Side-chain swaps in a minibinder against FlgF

Target, the flagellar basal-body rod protein FlgF: MENAQLINLSRQVVLRRQLDVIANNVANINTTGYKAQQLAVEEFVMPVARENSFRPGDKPLSYVADYTSSYDFSPGPSVPTGNPLDAAINGKGWFAIQTADGERYTRNGSFGINANGQLVTQDGNPVLGEGGPIILGPDDSGIQIAADGTISTSQGVRGKLRIVSFANEEILKPVGDNLFSGENPGPNAGARVTQGMIERSNVRGVVEMTRMIDVTRTYQTVSNIAKQTDDLRKDAINALGRLEA

Starting binder, 63 residues: QDEFEEVLDEAEKALDYFEEYYDKKYNEENNDEFNEEEFEEFDKYFIKYFKYYLKLLMKYIFQ

Structure prediction before any mutation:
Amino acid sequence: MENAQLINLSRQVVLRRQLDVIANNVANINTTGYKAQQLAVEEFVMPVARENSFRPGDKPLSYVADYTSSYDFSPGPSVPTGNPLDAAINGKGWFAIQTADGERYTRNGSFGINANGQLVTQDGNPVLGEGGPIILGPDDSGIQIAADGTISTSQGVRGKLRIVSFANEEILKPVGDNLFSGENPGPNAGARVTQGMIERSNVRGVVEMTRMIDVTRTYQTVSNIAKQTDDLRKDAINALGRLEA
Amino acid sequence: QDEFEEVLDEAEKALDYFEEYYDKKYNEENNDEFNEEEFEEFDKYFIKYFKYYLKLLMKYIFQ
């Protein structure tokens, strides 16, 4: 029995995951502050059928690789929008966002104001300042976001954006709405912010298309080798059959 | 399978074309020849064809 068919099936699973990652990146190429997803293959463990598999003490065998996606957290390019509620972080750092499940983090600085005067994300989650949600009054005009994240208006200072850093960004996990969860956020004393700009996705379309072609050609090469091995076995079997006749 | 190889070859040729265009536009950005509206329209075209080839390859491999 050749391992060629088993290798091909395993390679199809990996290829599908790689193409899914590429598809997600392309779908978000225009998503403000989006961070490109990378495929991290850490371990292969063979899947075990869950029905009929209750044997304590048996070690599971699985080819389900831990496809836990890592992310490329490098900054995307900043582009001007002219919107005074837009902000982009220069360099490292994350905006802090209040959600029902706690504090979350984003590079997406496309903000708005809700009916209560709160600074919010496009999904309606309050943007956190160092003193809590930032609230603008109905008479506030001339919104200014200073380089240190201080927000002021015609009526004075309204707050300072809470911008944090993480010692190990690899532990950040996506939780939807272009938000990440993380532990132990630290101060980002050197954080600088530019008003009227947004950070574009760091997805690079040409790089993603190159990756698509590369992973697909690698799969094709492995498939061709497996087919050639099977053809040689069939030729040998047929040759033995002719000698017997 | 000849069709699959032809699609992959076409995608690679398209990528070469897009790379060459982006390299040329980088050089134009360093002088007064850069047209931002033309660049944005071409960028949409690139993304459209990238998505097209991606869907087609996934169809041939998995469907």

The site is a mostly helical surface formed by two stretches of FlgF, Gln12 to Asn30 and Gly205 to Gln220. It is largely nonpolar, with charged residues such as Arg16, Asp20 and Arg217 alongside. The binder's first helix runs along the target's Val206, Met209, Ile213 and Arg217, while its second reaches across to Leu15, Leu19, Val26 and Met212.

No experimental affinity data stand behind what follows; structures and outcomes alike are predictions. Each variant is built on, and compared with, the best design up to that point, called the parent.

1. Bottom line on Y22H with D43Y: much poorer predicted binding. The binder's Tyr22 rests against the target's Val206, whereas the smaller, more polar His22 finds no lasting partner. Binder Asp43 makes no steady contact, and its replacement, Tyr43, only grazes the target's Ile29, Val203 and Gly205. Elsewhere, binder Phe62 gains the target's Leu19 and binder Met58 loses Arg16. Giving up a nonpolar contact for a glancing one may be the problem, but this variant cannot separate the two swaps.

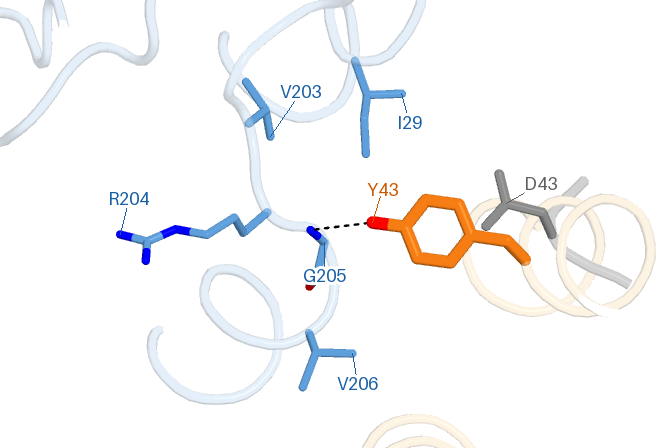
D43Y near the target's Ile29, Val203 and Gly205, with the old side chain gray, the new one orange and target residues blue. Each close-up shows one of several predicted models, with close polar atoms joined by dashes; only those that persist from model to model count as bonds in the text.

2. Following F50L and L54V, the binder is predicted to hold the target less tightly. Its Phe50 spans the target's Ile22, Val26, Glu208, Met209 and Met212; Leu50 keeps Val26 and Met209 and adds Gly205, but lets go of the rest. Val54 retains the target's Ala23 and Met212 and trades Leu19 for Val26. The pose shifts, bringing binder Phe18 onto Met209 while binder Leu8, Met58 and Ile61 each lose a contact. Both swaps remove nonpolar volume, so the center of the interface is probably underfilled.

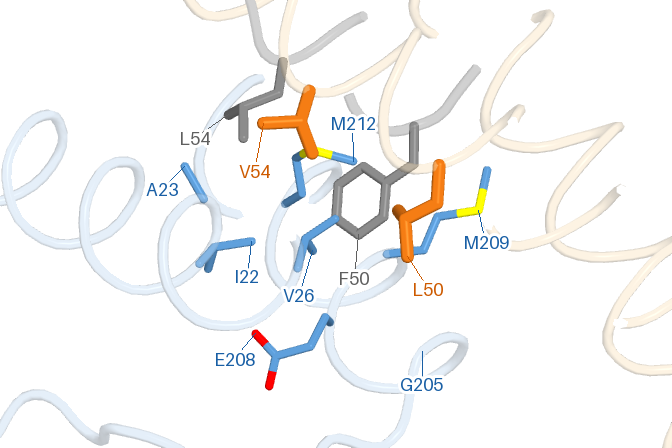
F50L and L54V among the target's Ile22, Ala23, Val26, Met209 and Met212.

3. With Y22H alone in place, the target is engaged far worse than by the parent, according to the prediction. The contact with the target's Val206 disappears again, and further along the helix binder Glu5 loses both its hydrogen bond and its packing with the target's Gln220. This swap is enough to produce a drop like that of variant 1. The larger tyrosine ring likely covers the valine in a way histidine cannot, and may help keep the first helix seated.

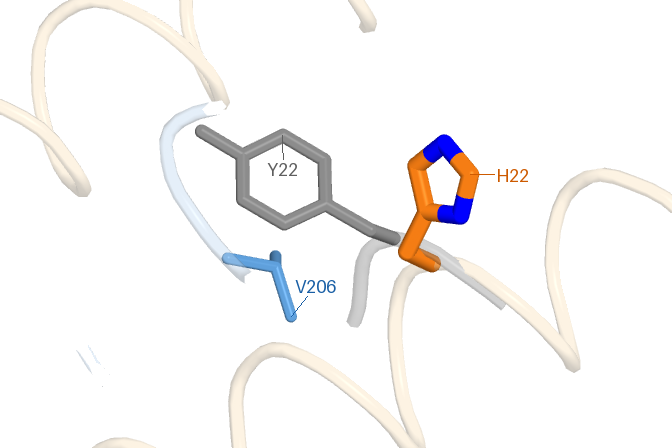
Y22H beside the target's Val206.

4. In the I47V and F50N variant, the computed association with the target is much weaker than in the parent. No reliable pose emerges, so the new contacts are unknown. In the parent, binder Ile47 touches the target's Ile29, and Phe50 lies among Ile22, Val26, Met209 and Met212. Valine trims the first side chain by one carbon, while asparagine puts a small polar amide where a ring meets greasy surface. The latter looks more disruptive, though the two are not separated here.

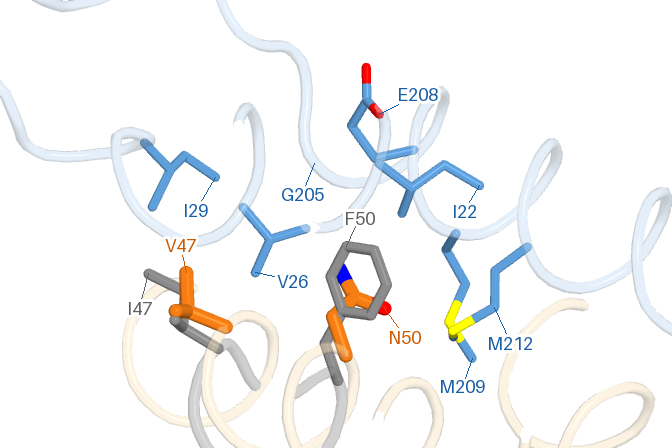
F50N and I47V with the target's Ile22, Val26, Ile29, Met209 and Met212.

5. Bearing A11Y and Y22V, the binder is expected to bind far less strongly. Again the model cannot place it with confidence. The parent's Ala11 meets the target's Ile213 with just a methyl group, so a tyrosine there may have no room. Valine at binder position 22 is nonpolar but short, and may fail to reach the target's Val206. Either swap, or both, could account for the loss.

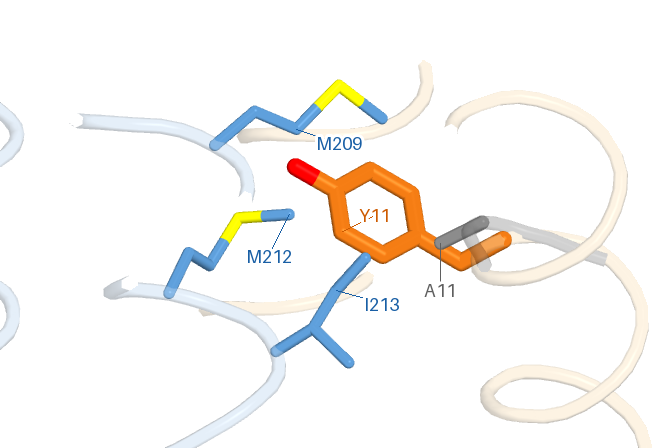
A11Y, laid onto the parent's pose, near the target's Met209, Met212 and Ile213.

6. Bottom line on E19K: improved predicted binding. The binder's Glu19 lies against the target's Val206, and Lys19 does the same, with no new salt bridge or hydrogen bond. The contacts therefore do not explain the gain. Lysine's longer hydrocarbon stem may suit the valine better, or the positive charge may ease repulsion within a very acidic helix. E19K is carried forward, and this variant becomes the parent.

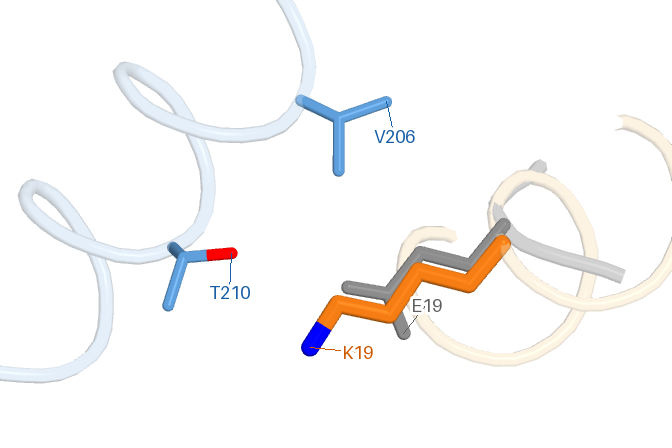
E19K near the target's Val206 and Thr210.

7. Following L8F, the binder is modelled as binding much less tightly. Its Leu8 nestles among the target's Ile213, Thr216 and Arg217, but with Phe8 no dependable arrangement of the complex is found. Both side chains are hydrophobic, which points to shape as the cause: a rigid, flat ring probably cannot fit the space that a branched leucine fills.

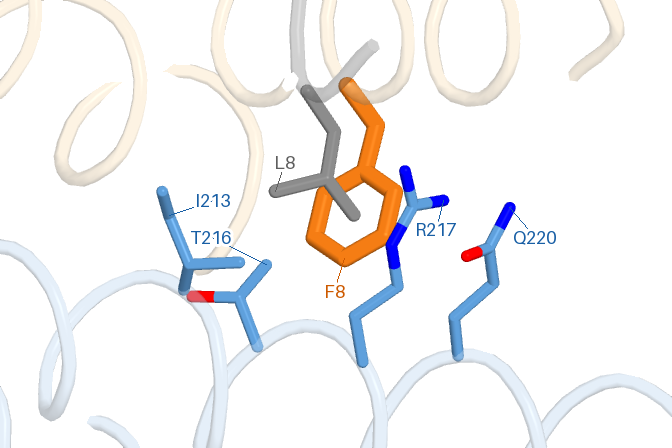
L8F, laid onto the parent's pose, with the target's Ile213, Thr216, Arg217 and Gln220.

8. With Y53T and Y60L in place, predicted engagement of the target is better than the parent's. The binder's Tyr53 only brushes the target's Met209 and Met212, and Thr53 brushes Met212 alone. Binder position 60 has no steady contact as either tyrosine or leucine. The new contacts appear elsewhere, as binder Phe18 and Tyr49 both settle against the target's Met209. Removing a bulky ring may let these neighbors close around the methionine, though neither swap can be credited alone. Both join E19K in the new parent.

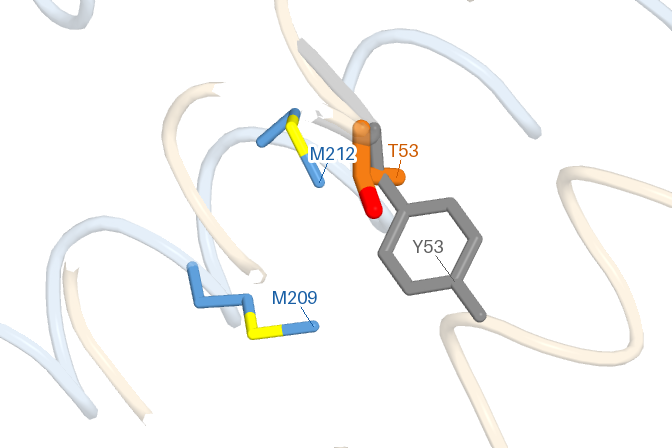
Y53T beside the target's Met209 and Met212.

9. In the D43Y and F62Y variant, the modelled interaction is far weaker than in the parent. Binder Tyr43 now hydrogen bonds to the backbone of the target's Gly205, where Asp43 made no contact. Binder Tyr62 keeps Phe62's contact with the target's Arg16 and hydrogen bonds to its backbone and to Asp20, but leaves Leu15. Binder Leu57 and Met58 gain contacts, while Phe18, Tyr22 and Leu54 come away from the target's Met209, Val206 and Leu19, respectively. The new polar bonds seem to come at the expense of more valuable nonpolar packing.

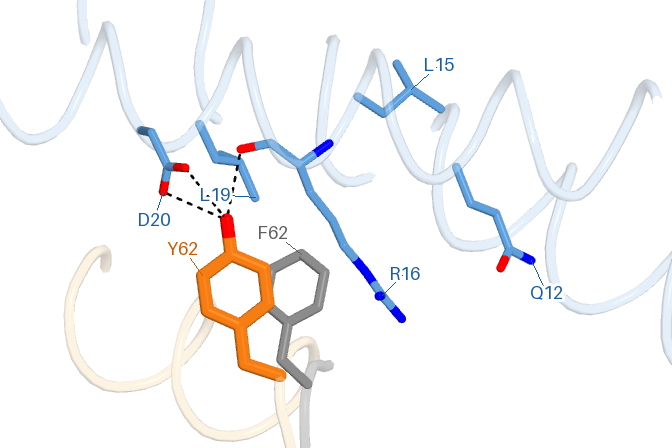
F62Y near the target's Leu15, Arg16, Leu19 and Asp20.

10. Bearing E40N and I47V, the binder binds with about the same predicted strength. Its position 40 makes no steady contact before or after, and Val47 touches the target's Ile29 just as Ile47 does. A smaller branched side chain appears sufficient at this edge, which suggests that F50N is the main liability in variant 4. The parent is retained.

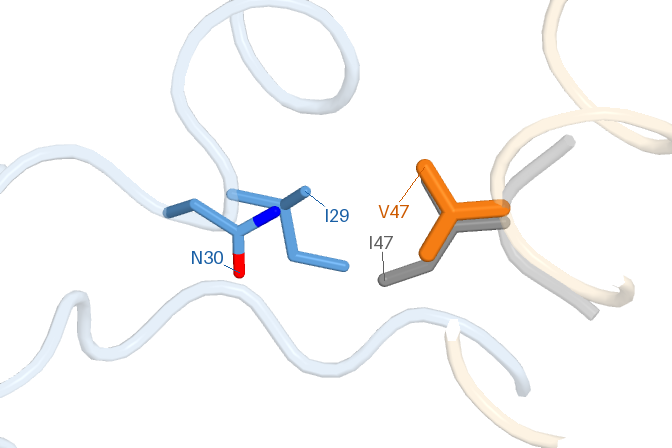
I47V beside the target's Ile29 and Asn30.

11. Bottom line on L8M with F18L: a large fall in predicted binding. Binder Met8 touches the same target residues as Leu8, namely Ile213, Thr216 and Arg217, while Leu18 meets Val206 instead of the Met209 that Phe18 covers. Binder Glu5 gains a salt bridge to Arg217, but Phe46 loses the target's Val206 and Ile61 loses Tyr219. Taking a ring off Met209 may be costly, as may replacing leucine with a more flexible chain; the pair leaves this open.

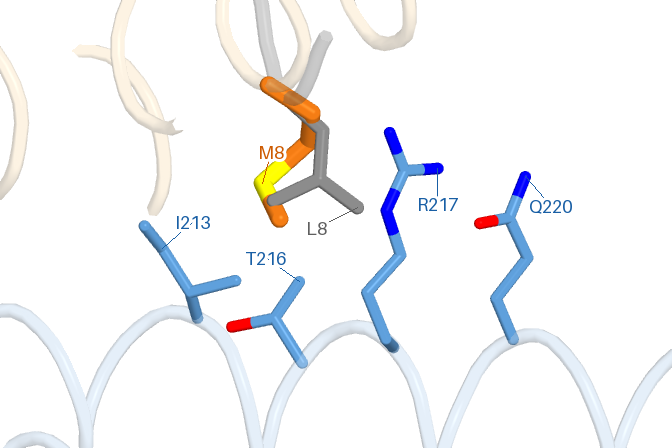
L8M among the target's Ile213, Thr216, Arg217 and Gln220.

12. Following F4P, the binder is expected to hold on about as tightly as the parent. Its Phe4 lies against the target's Thr216 and Gln220, whereas Pro4 just skims Gln220. Binder Leu8 gains a backbone hydrogen bond with the target's Arg217, Leu15 and Thr53 gain contact with Val206 and Met212, and Glu12 slips off Ile213. Proline is often tolerated in a helix's first turn, and these small adjustments may offset the missing ring. The swap is not kept.

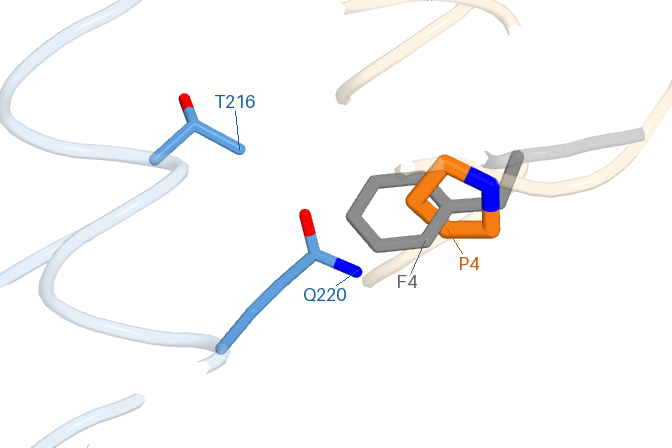
F4P near the target's Thr216 and Gln220.

13. With L15F in place, the target is predicted to be engaged worse than by the parent. Binder Phe15 keeps the leucine's contacts with the target's Met209, Thr210 and Ile213 and extends to Val206. However, binder Phe18 loses Met209 and Lys19 loses Val206. The larger ring seems to crowd its neighbors off the surface, so a wider reach for one residue leaves a poorer fit overall.

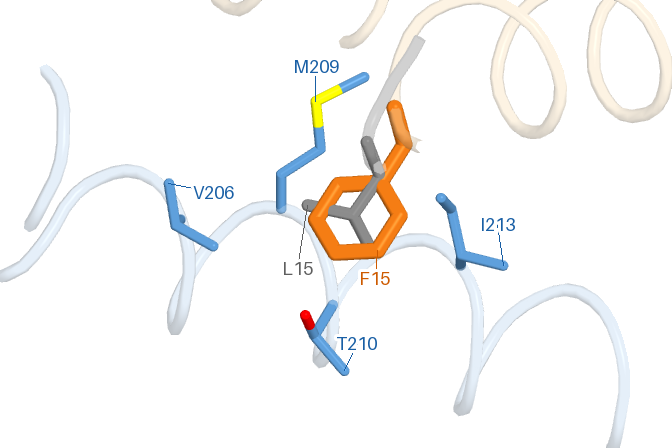
L15F against the target's Val206, Met209, Thr210 and Ile213.

14. In the K19R and F46Y variant, the predicted grip on the target is much weaker than the parent's. Binder Arg19 hydrogen bonds to the target's Thr210 but gives up the lysine's contact with Val206. Binder Tyr46 keeps Phe46's packing against the target's Gly205, Val206 and Met209, and adds hydrogen bonds to the backbone of the first two. The contacts do not clearly explain so large a drop. Stripping water from the new polar groups may cost more than their bonds return.

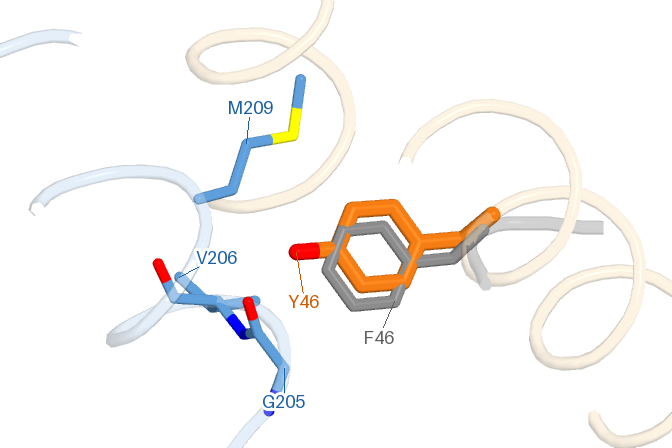
F46Y against the target's Gly205, Val206 and Met209.

15. Bearing F50Y and F62V, the binder is computed to bind much less strongly. Its Tyr50 hydrogen bonds to the backbone of the target's Glu208 and Met209 and keeps most of Phe50's contacts, but loses Ile22. Binder Val62 no longer reaches the target's Leu15 or Arg16. Binder Leu54 and Met58 both leave the target's Leu19, and Met58 also leaves Arg16. The end of the second helix appears to loosen, whether from the hydroxyl in a nonpolar pocket, the shortened side chain, or both.

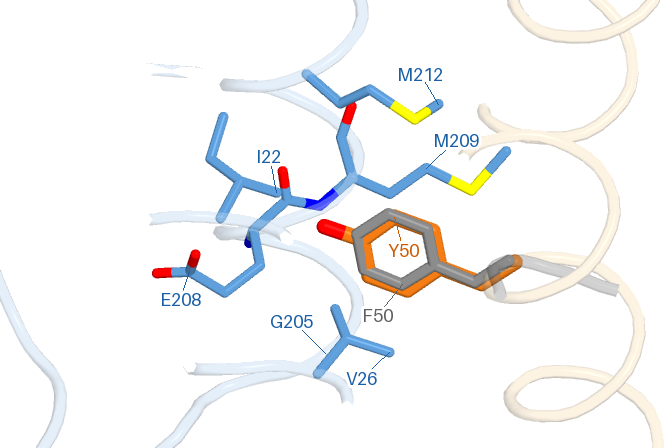
F50Y among the target's Ile22, Val26, Glu208, Met209 and Met212.

The best design is variant 8, which carries E19K, Y53T and Y60L. It has a confidently modelled interface and is predicted to bind far better than the starting binder.

Final sequence: QDEFEEVLDEAEKALDYFKEYYDKKYNEENNDEFNEEEFEEFDKYFIKYFKYTLKLLMKLIFQ

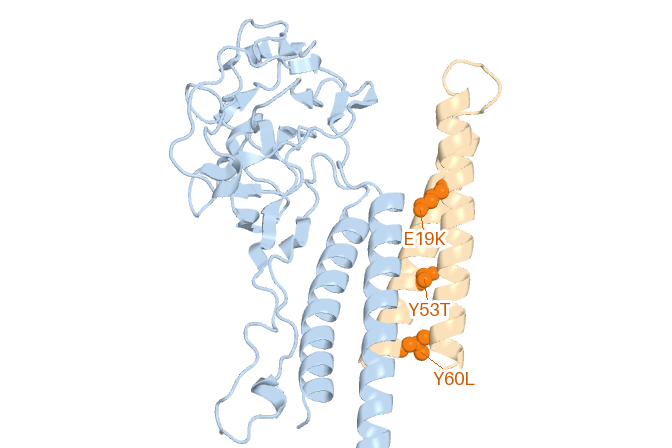
The final complex, with the target pale blue, the binder pale orange and the side chains that differ from the start as orange spheres.

Against FlgF, the predictions favor a continuous, closely fitted nonpolar face. On the binder's first helix, this means leucines at 8 and 15 around the target's Ile213, Tyr22 on Val206, and lysine rather than glutamate at 19, with Asp9 and Glu12 pairing with the target's Arg217. On the second, the favored design uses Phe46, Phe50, Leu54 and Phe62 to cover the surface from the target's Val206 and Met209 across to Leu19 and Leu15. Binder Phe18 and Tyr49 close around Met209 when Thr53 and Leu60 are present together. Binder positions 4, 40 and 47 tolerate the swaps tried.

The predictions disfavor phenylalanine at binder position 8 or 15 and histidine at 22. On the evidence of paired swaps only, they also argue against shrinking 50 and 54, enlarging Ala11, removing the ring at 18, or turning interface phenylalanines into tyrosines. Every variant with such a tyrosine gains hydrogen bonds yet fares far worse, so the predictions favor preserving the nonpolar fit over adding polar contacts.